Engineer: The target is a FeoA family protein from Desulfovibrionaceae: MNVIADSIKPRPLSCYASGMSVRVTSLEGGRCCSSRLLSLGIIPGTIINVINSCGRMTIQIRSSQFAIGCEMAKKIMAIPVCNRCECSKS

The starting minibinder is: SPLPPVFLHFPDDDGNEVFVRAPPSSGVEILRNFLDPNAGYKFMTPRVRRRAERLTDALERAARSGDARAAQRAARRFNRAMARAANN

This is the structural model for those sequences.
């Protein structure tokens, strides 16, 4: 069986547009940055809804909204959450 | 019925500000993590931390008792304390 890595690869949170939902895969930027991201409840597996990506990034995590800077958003690696069963054609 | 959200505002060391809108119970969790000594914020002296923890305790009591006015008051006092500490 040919196990080819799918086209879904982690990208920085800063790359995702308003209206997208993403799942955190990893945190970059070392221990100091990871501790600050943890203080916001951002850990691998967290689902983030992007509300606004103009200027400071506004995100929703469960019942909480956060406005975070670009530097912080770049350190959160995530993949898209597919809400449709038609990620390709069907 | 759920309590109205509170607004929390605190600086990070990079000159950026974090703004949070959350239910009071979620706000308490965020603040406990923010105040963890391992977070390493330079402005967070023992005096500043002690006051911030007391205000977080007040927010927690308000969340547990369902007291929306107390929750809003605790959040505003927290934000003021952080703004003062960041400017010193």
């Amino acid at each position: 069986m040919n196990v080819i890595a799918d086209s879904i690869k982690p990208r920085p949170l800063s790359c995702y547009a308003s209206g997208m939902s993403v799942r955190v895969t990893s945190l970059e930027g070392g221990r100091c940055c990871s501790s600050r991201l943890l203080s916001l409840g951002i850990i691998p597996g967290t689902i983030i809804n992007v509300i606004n990506s103009c200027g400071r990034m506004t995100i929703q995590i469960r019942s909480s909204q956060f406005a975070i800077g670009c530097e912080m958003a770049k350190k959160i690696m995530a993949i898209p959450v597919c809400n449709r069963c038609e990620c390709s054609k069907s | 019925s759920p309590l109205p959200p509170v607004f929390l505002h605190f600086p990070d060391d990079d000159g950026n500000e974090v703004f949070v809108r959350a239910p009071p119970s979620s706000g308490v969790e965020i603040l406990r993590n923010f105040l963890d000594p391992n977070a390493g914020y330079k402005f967070m002296t023992p005096r500043v931390r002690r006051r911030a923890e007391r205000l977080t305790d007040a927010l927690e009591r308000a969340a547990r008792s369902g007291d929306a006015r107390a929750a809003q008051r605790a959040a505003r006092r927290f934000n003021r304390a952080m703004a003062r500490a960041a400017n010193n």

Analyst: None of these binders was made or tested; structures and binding effects alike are predictions.

Engineer: Is F19->Y deleterious to binding?

Analyst: No, it is predicted to be neutral. On the binder's second strand, tyrosine keeps the backbone hydrogen bond to target A67 and adds packing against target R56 and A67, without evident benefit. The starting design remains the current lead.

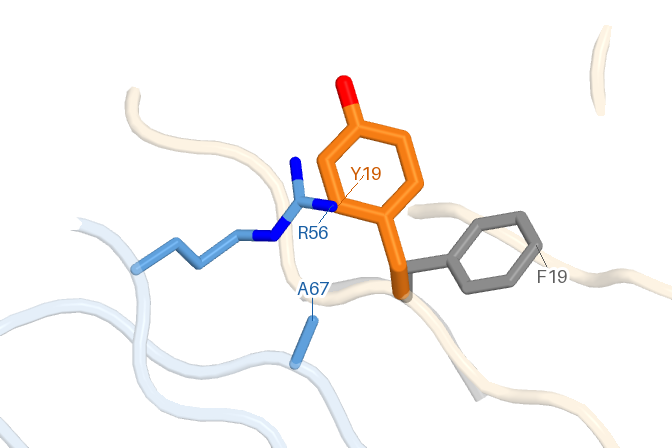
F19->Y beside target R56 and A67, with the old side chain gray, the new one orange and target residues blue. Throughout, dashed lines are the polar contacts of just the one model drawn; only those that persist from model to model count as bonds in the text.

Engineer: Does E17->I + F34->H improve affinity?

Analyst: No, predicted affinity drops. In the current lead, E17 on the second strand makes a backbone hydrogen bond with target R56, and F34 on the first helix grazes target S39. The mutant cannot be placed reliably, so the cause is unclear.

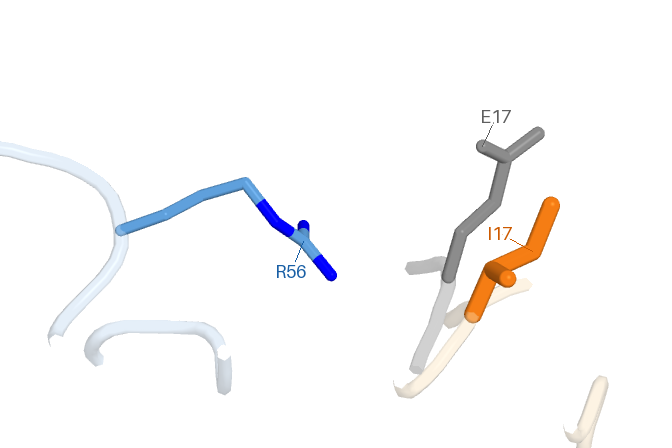
E17->I beside target R56.

Engineer: Does V20->S + R21->M + Y41->Q make the binder stick better?

Analyst: No, predicted binding is much worse, with no dependable pose. Binder V20 ordinarily rests against target F66, R21 pairs backbones with target Q65, and loop residue Y41 leans on target R36. Polar replacements at 20 and 41 may sacrifice packing, but their effects aren't separated.

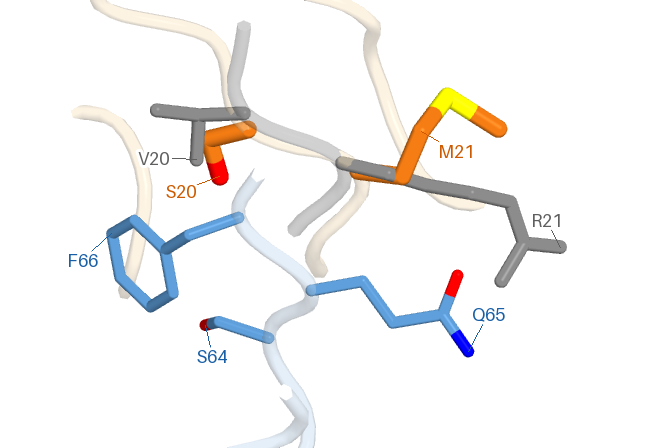
V20->S and R21->M, overlaid on the earlier pose, with target S64, Q65 and F66.

Engineer: Does S26->E harm binding?

Analyst: No, it is predicted to be advantageous. Serine on the binder's first helix only brushes target S63 and S64. Glutamate hydrogen-bonds to their backbones and side chains, packs against target R62 and S63, and forms a salt bridge with that arginine. Its reach and negative charge appear to suit this polar patch. This mutant becomes the current lead.

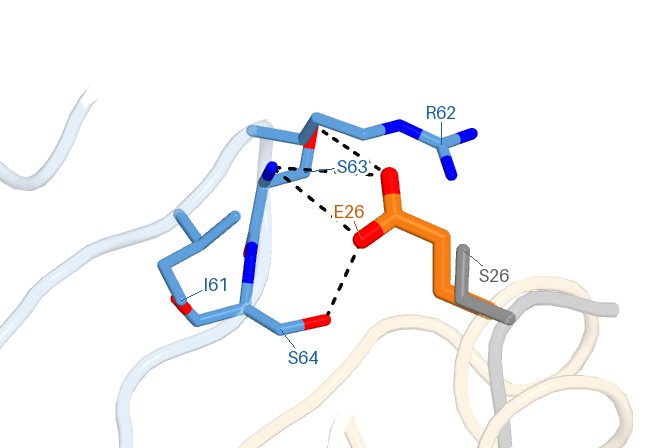
S26->E with target I61, R62, S63 and S64.

Engineer: Does affinity improve with E26->W?

Analyst: No, computed affinity falls sharply, and the binder's placement becomes uncertain. Tryptophan cannot reproduce glutamate's salt bridge to target R62 or accept its hydrogen bonds from target S63 and S64, and its bulk may crowd the site.

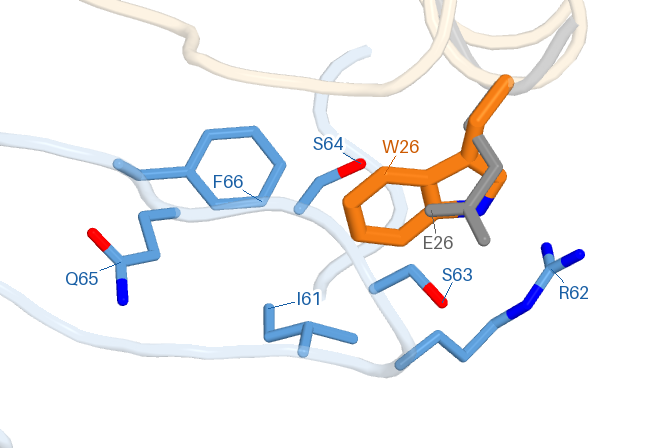
E26->W, overlaid on the earlier pose, with target I61 through F66.

Engineer: Does V18->L + N33->H strengthen binding?

Analyst: No, modelled binding is far weaker, and no convincing complex emerges. Binder V18 on the second strand normally touches target L40, while N33 on the first helix meets target S39. Both replacements are larger, so either might fit poorly.

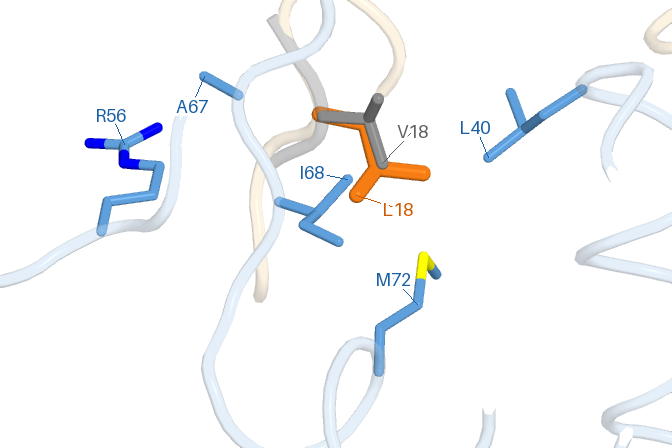
V18->L with target L40, R56, A67, I68 and M72.

Engineer: Is F10->K + N16->K + E26->Q deleterious?

Analyst: Yes, severely so in the prediction, which gives no reliable pose. Lysines replace binder F10, which packs against target L40 from the first strand, and N16, which skims target R56. Glutamine removes the charge that pairs with target R62. Lost hydrophobic packing and a more positive binder facing arginines could both contribute.

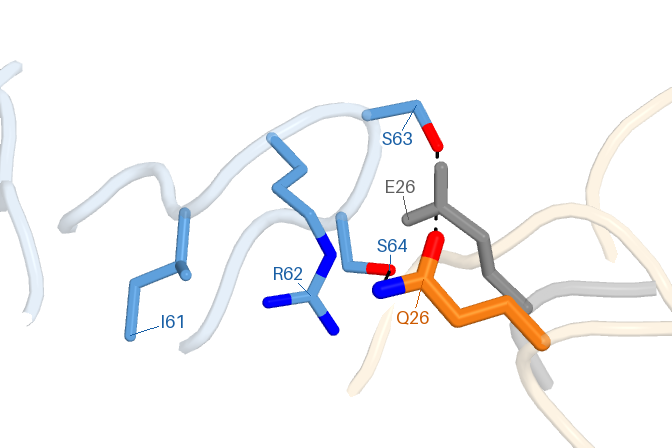
E26->Q with target I61, R62, S63 and S64.

Engineer: Does F19->Y improve affinity now that the binder has E26?

Analyst: No, predicted affinity is steady. The backbone bond to target A67 survives, though position 19 loses its packing against target R56 and binder V18 loses contact with target L40. Either aromatic ring seems acceptable, and the current lead keeps phenylalanine.

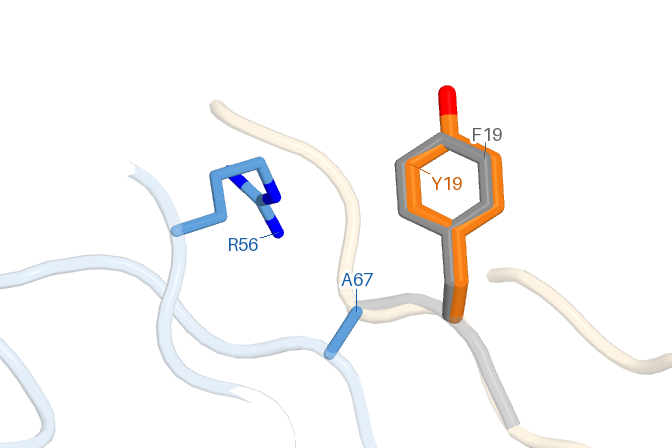
F19->Y with target R56 and A67.

Engineer: Does the binder stick better with F19->P + E26->S + Y41->S?

Analyst: No, it is expected to bind much worse, and its position is unresolved. Proline lacks the backbone NH used in strand pairing, which may disturb the link to target A67. The serines probably give up the polar network around target R62 and the packing against target R36.

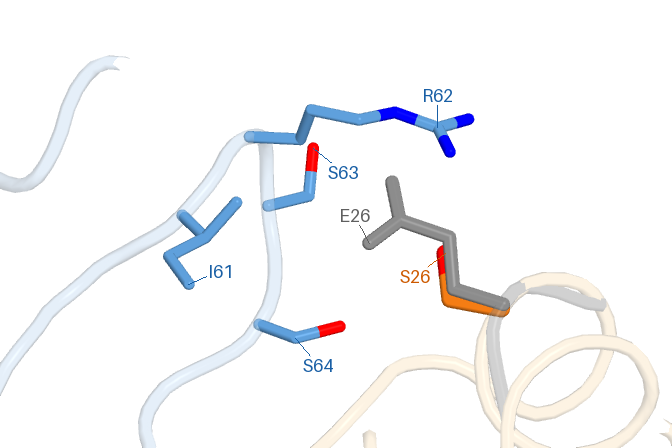
E26->S, overlaid on the earlier pose, with target I61 through S64.

Engineer: Is R21->Y detrimental to binding?

Analyst: Yes, the predicted loss is large. Yet this second-strand position keeps its backbone bond to target Q65, and binder F19 even gains packing against target A67. The contacts don't explain the result.

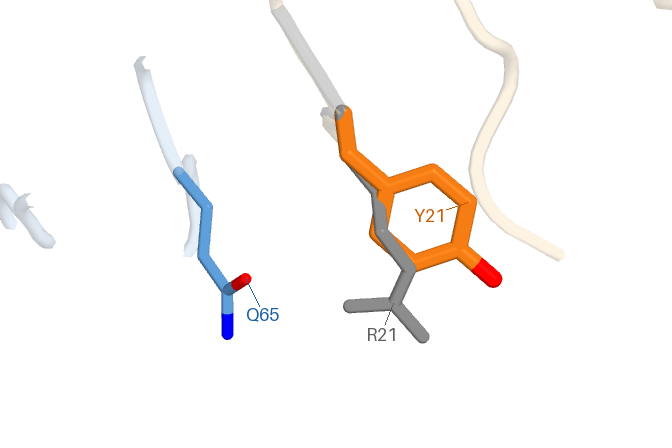
R21->Y beside target Q65.

Engineer: Does V20->N raise affinity?

Analyst: No, modelled affinity drops steeply, with no trustworthy pose. Binder valine lies against the ring of target F66 and is well suited to a strand. Asparagine is polar and a poorer strand former, so it probably serves neither role.

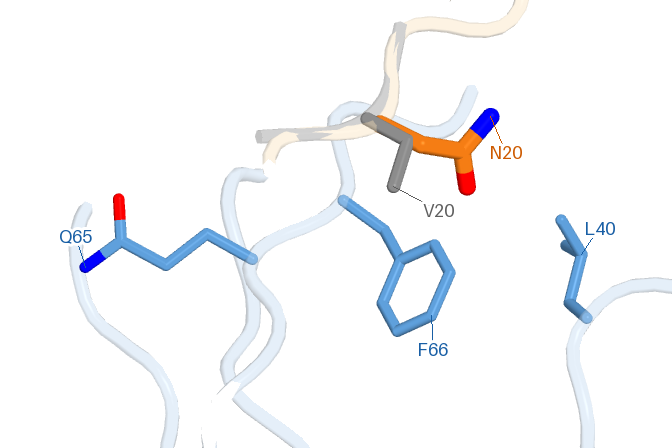
V20->N with target L40, Q65 and F66.

Engineer: Does E26->P + F34->E + A39->I tighten binding?

Analyst: No, predicted binding is far worse, and the docking is uncertain. Proline cannot supply glutamate's bonds to target R62, S63 and S64, a plausible cause. Binder F34 only grazes target S39, and loop residue A39 only brushes target S35 and R36, but their replacements could also matter.

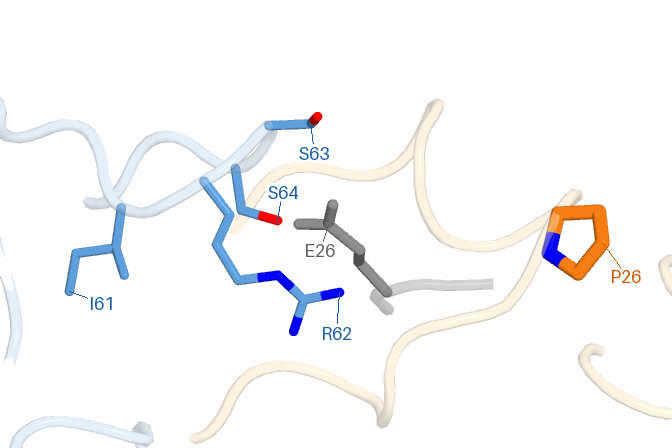
E26->P, overlaid on the earlier pose, with target I61 through S64.

Engineer: Is P23->T deleterious?

Analyst: Yes, it is predicted to be very damaging, leaving no well-defined complex. Binder P23 sits against target S63, in the loop between the second strand and first helix. Its rigid ring may both provide packing and hold that loop in shape.

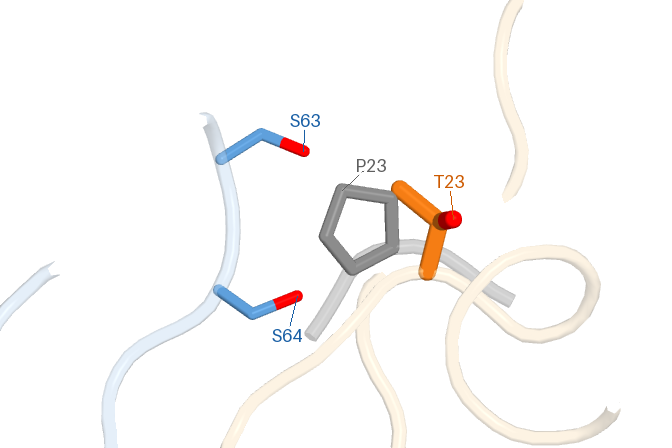
P23->T with target S63 and S64.

Engineer: Does D14->R + N33->K + A39->Q improve affinity?

Analyst: No, computed affinity is much lower, without a credible pose. Binder loop residue D14 has no lasting target contact, N33 packs against target S39, and A39 lightly touches target S35 and R36. Added positive charge might be unwelcome near that arginine, but no single substitution can be blamed.

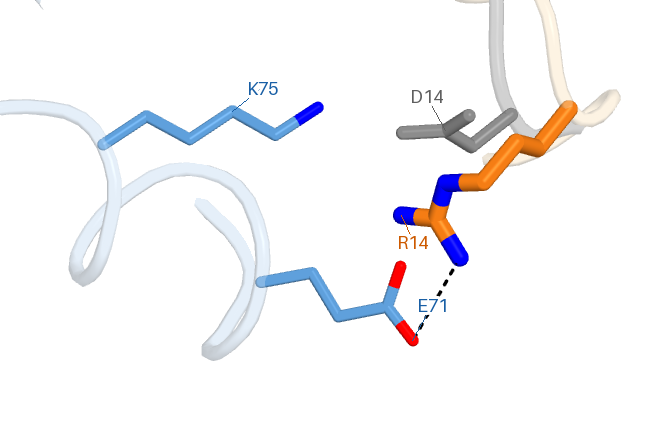
D14->R with target E71 and K75.

Engineer: Does F10->I + E29->L + G40->N make the binder stick better?

Analyst: Yes, predicted binding improves. Isoleucine keeps the packing against target L40 and adds a backbone hydrogen bond with target R36, while binder V18 gains contact with target F66 and I68. Meanwhile, position 29 on the first helix loses its salt bridge to target R62, and loop position 40 loses its backbone bond to target R36. Better hydrophobic packing may outweigh those losses. All three substitutions enter the current lead.

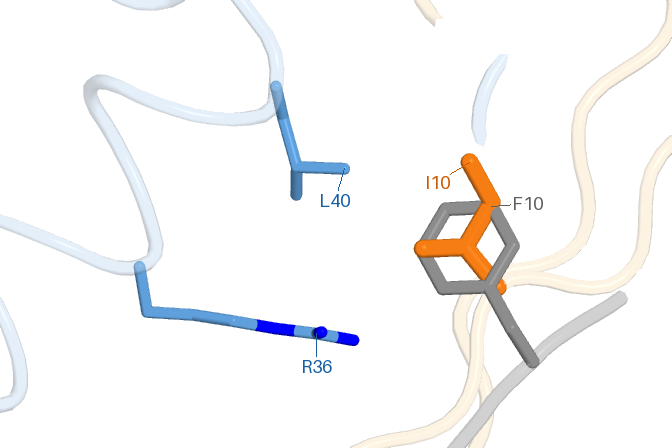
F10->I with target R36 and L40.

Engineer: Does P11->A + F19->E + Y41->S hurt binding?

Analyst: Yes, the modelled penalty is large. Binder position 11, on the first strand, loses its backbone bond to target R36. Position 19 still pairs with target A67 but no longer packs against it. Serine at 41 loses tyrosine's hydrogen bonds to target R36 and S39, along with its packing on that arginine. These losses probably add up.

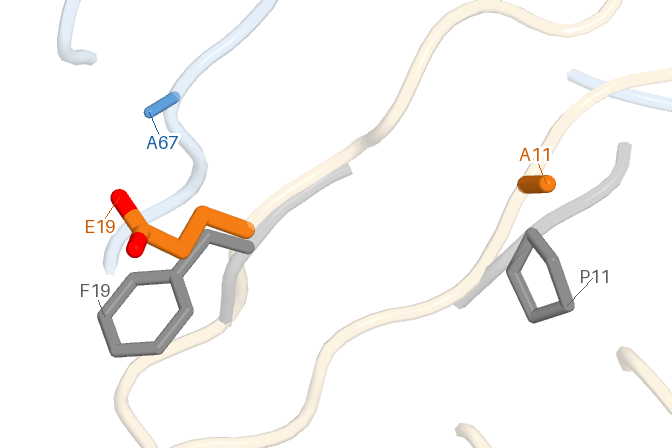
F19->E and P11->A with target A67.

Engineer: Is affinity higher with F19->S + V20->M + R21->S?

Analyst: No, predicted affinity is far lower. The backbone bonds to target A67 and Q65 persist, and methionine still touches target F66. However, binder position 19 stops packing against target A67, and Y41 loses its hydrogen bond to target S39. Strand pairing apparently isn't enough without suitable side chains.

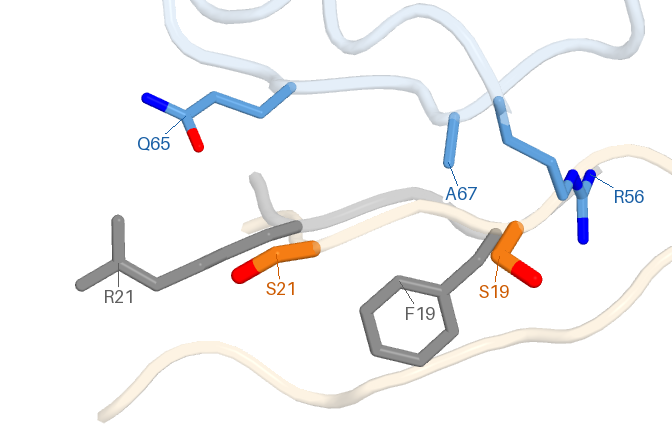
F19->S and R21->S with target R56, Q65 and A67.

Engineer: Does L29->E + A52->G strengthen binding?

Analyst: Yes, modelled binding improves, and both substitutions join the current lead. Leucine at binder position 29 has no stable target contact, whereas glutamate restores the salt bridge to target R62. Position 52, on the second helix, makes no steady contact either way. The bridge is a plausible explanation, though the substitutions aren't separated.

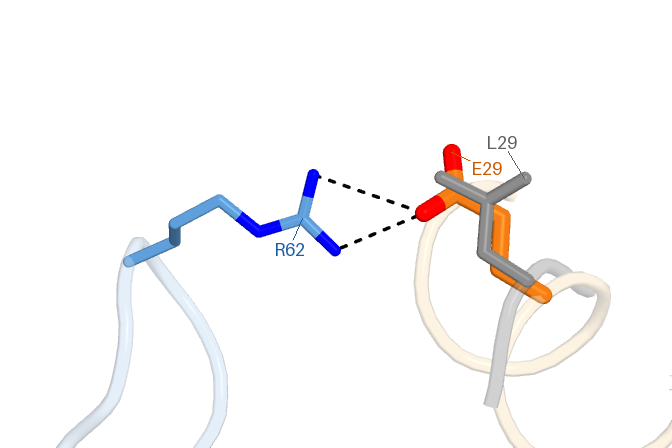
L29->E beside target R62.

Engineer: Which design ranks best overall?

Analyst: The one carrying F10->I + S26->E + G40->N + A52->G, predicted to bind far better than the start, with a confidently modelled interface: SPLPPVFLHIPDDDGNEVFVRAPPSEGVEILRNFLDPNANYKFMTPRVRRRGERLTDALERAARSGDARAAQRAARRFNRAMARAANN

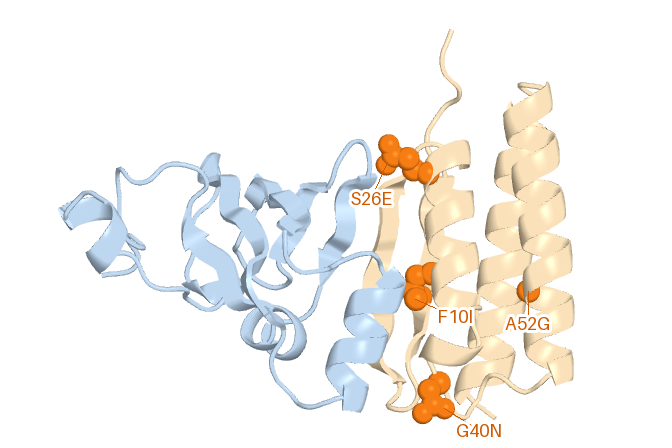
The whole final complex, with the target pale blue, the binder pale orange and side chains differing from the start as orange spheres.

Engineer: What does this target want from a binder?

Analyst: The predictions favor a strand that pairs with target A67 and Q65 through binder positions 19 and 21, with an aromatic ring at 19 and arginine retained at 21. Hydrophobic binder residues I10, V18, V20 and I30 cover the patch formed by target L40, F66, I68 and M72.

Around that core, they favor glutamate at binder position 26 to hydrogen-bond with target S63 and S64, and another at 29 to pair with target R62. Binder P23 rests against target S63, while binder D13, N33 and Y41 supply charge, packing and hydrogen bonding around target R36 and S39.

They argue against tryptophan at 26, asparagine at 20, tyrosine at 21 and threonine at 23, each costly alone. Adding positive charge, removing the ring at 19 or replacing binder Y41 also looks unfavorable, though that evidence comes only from combined substitutions.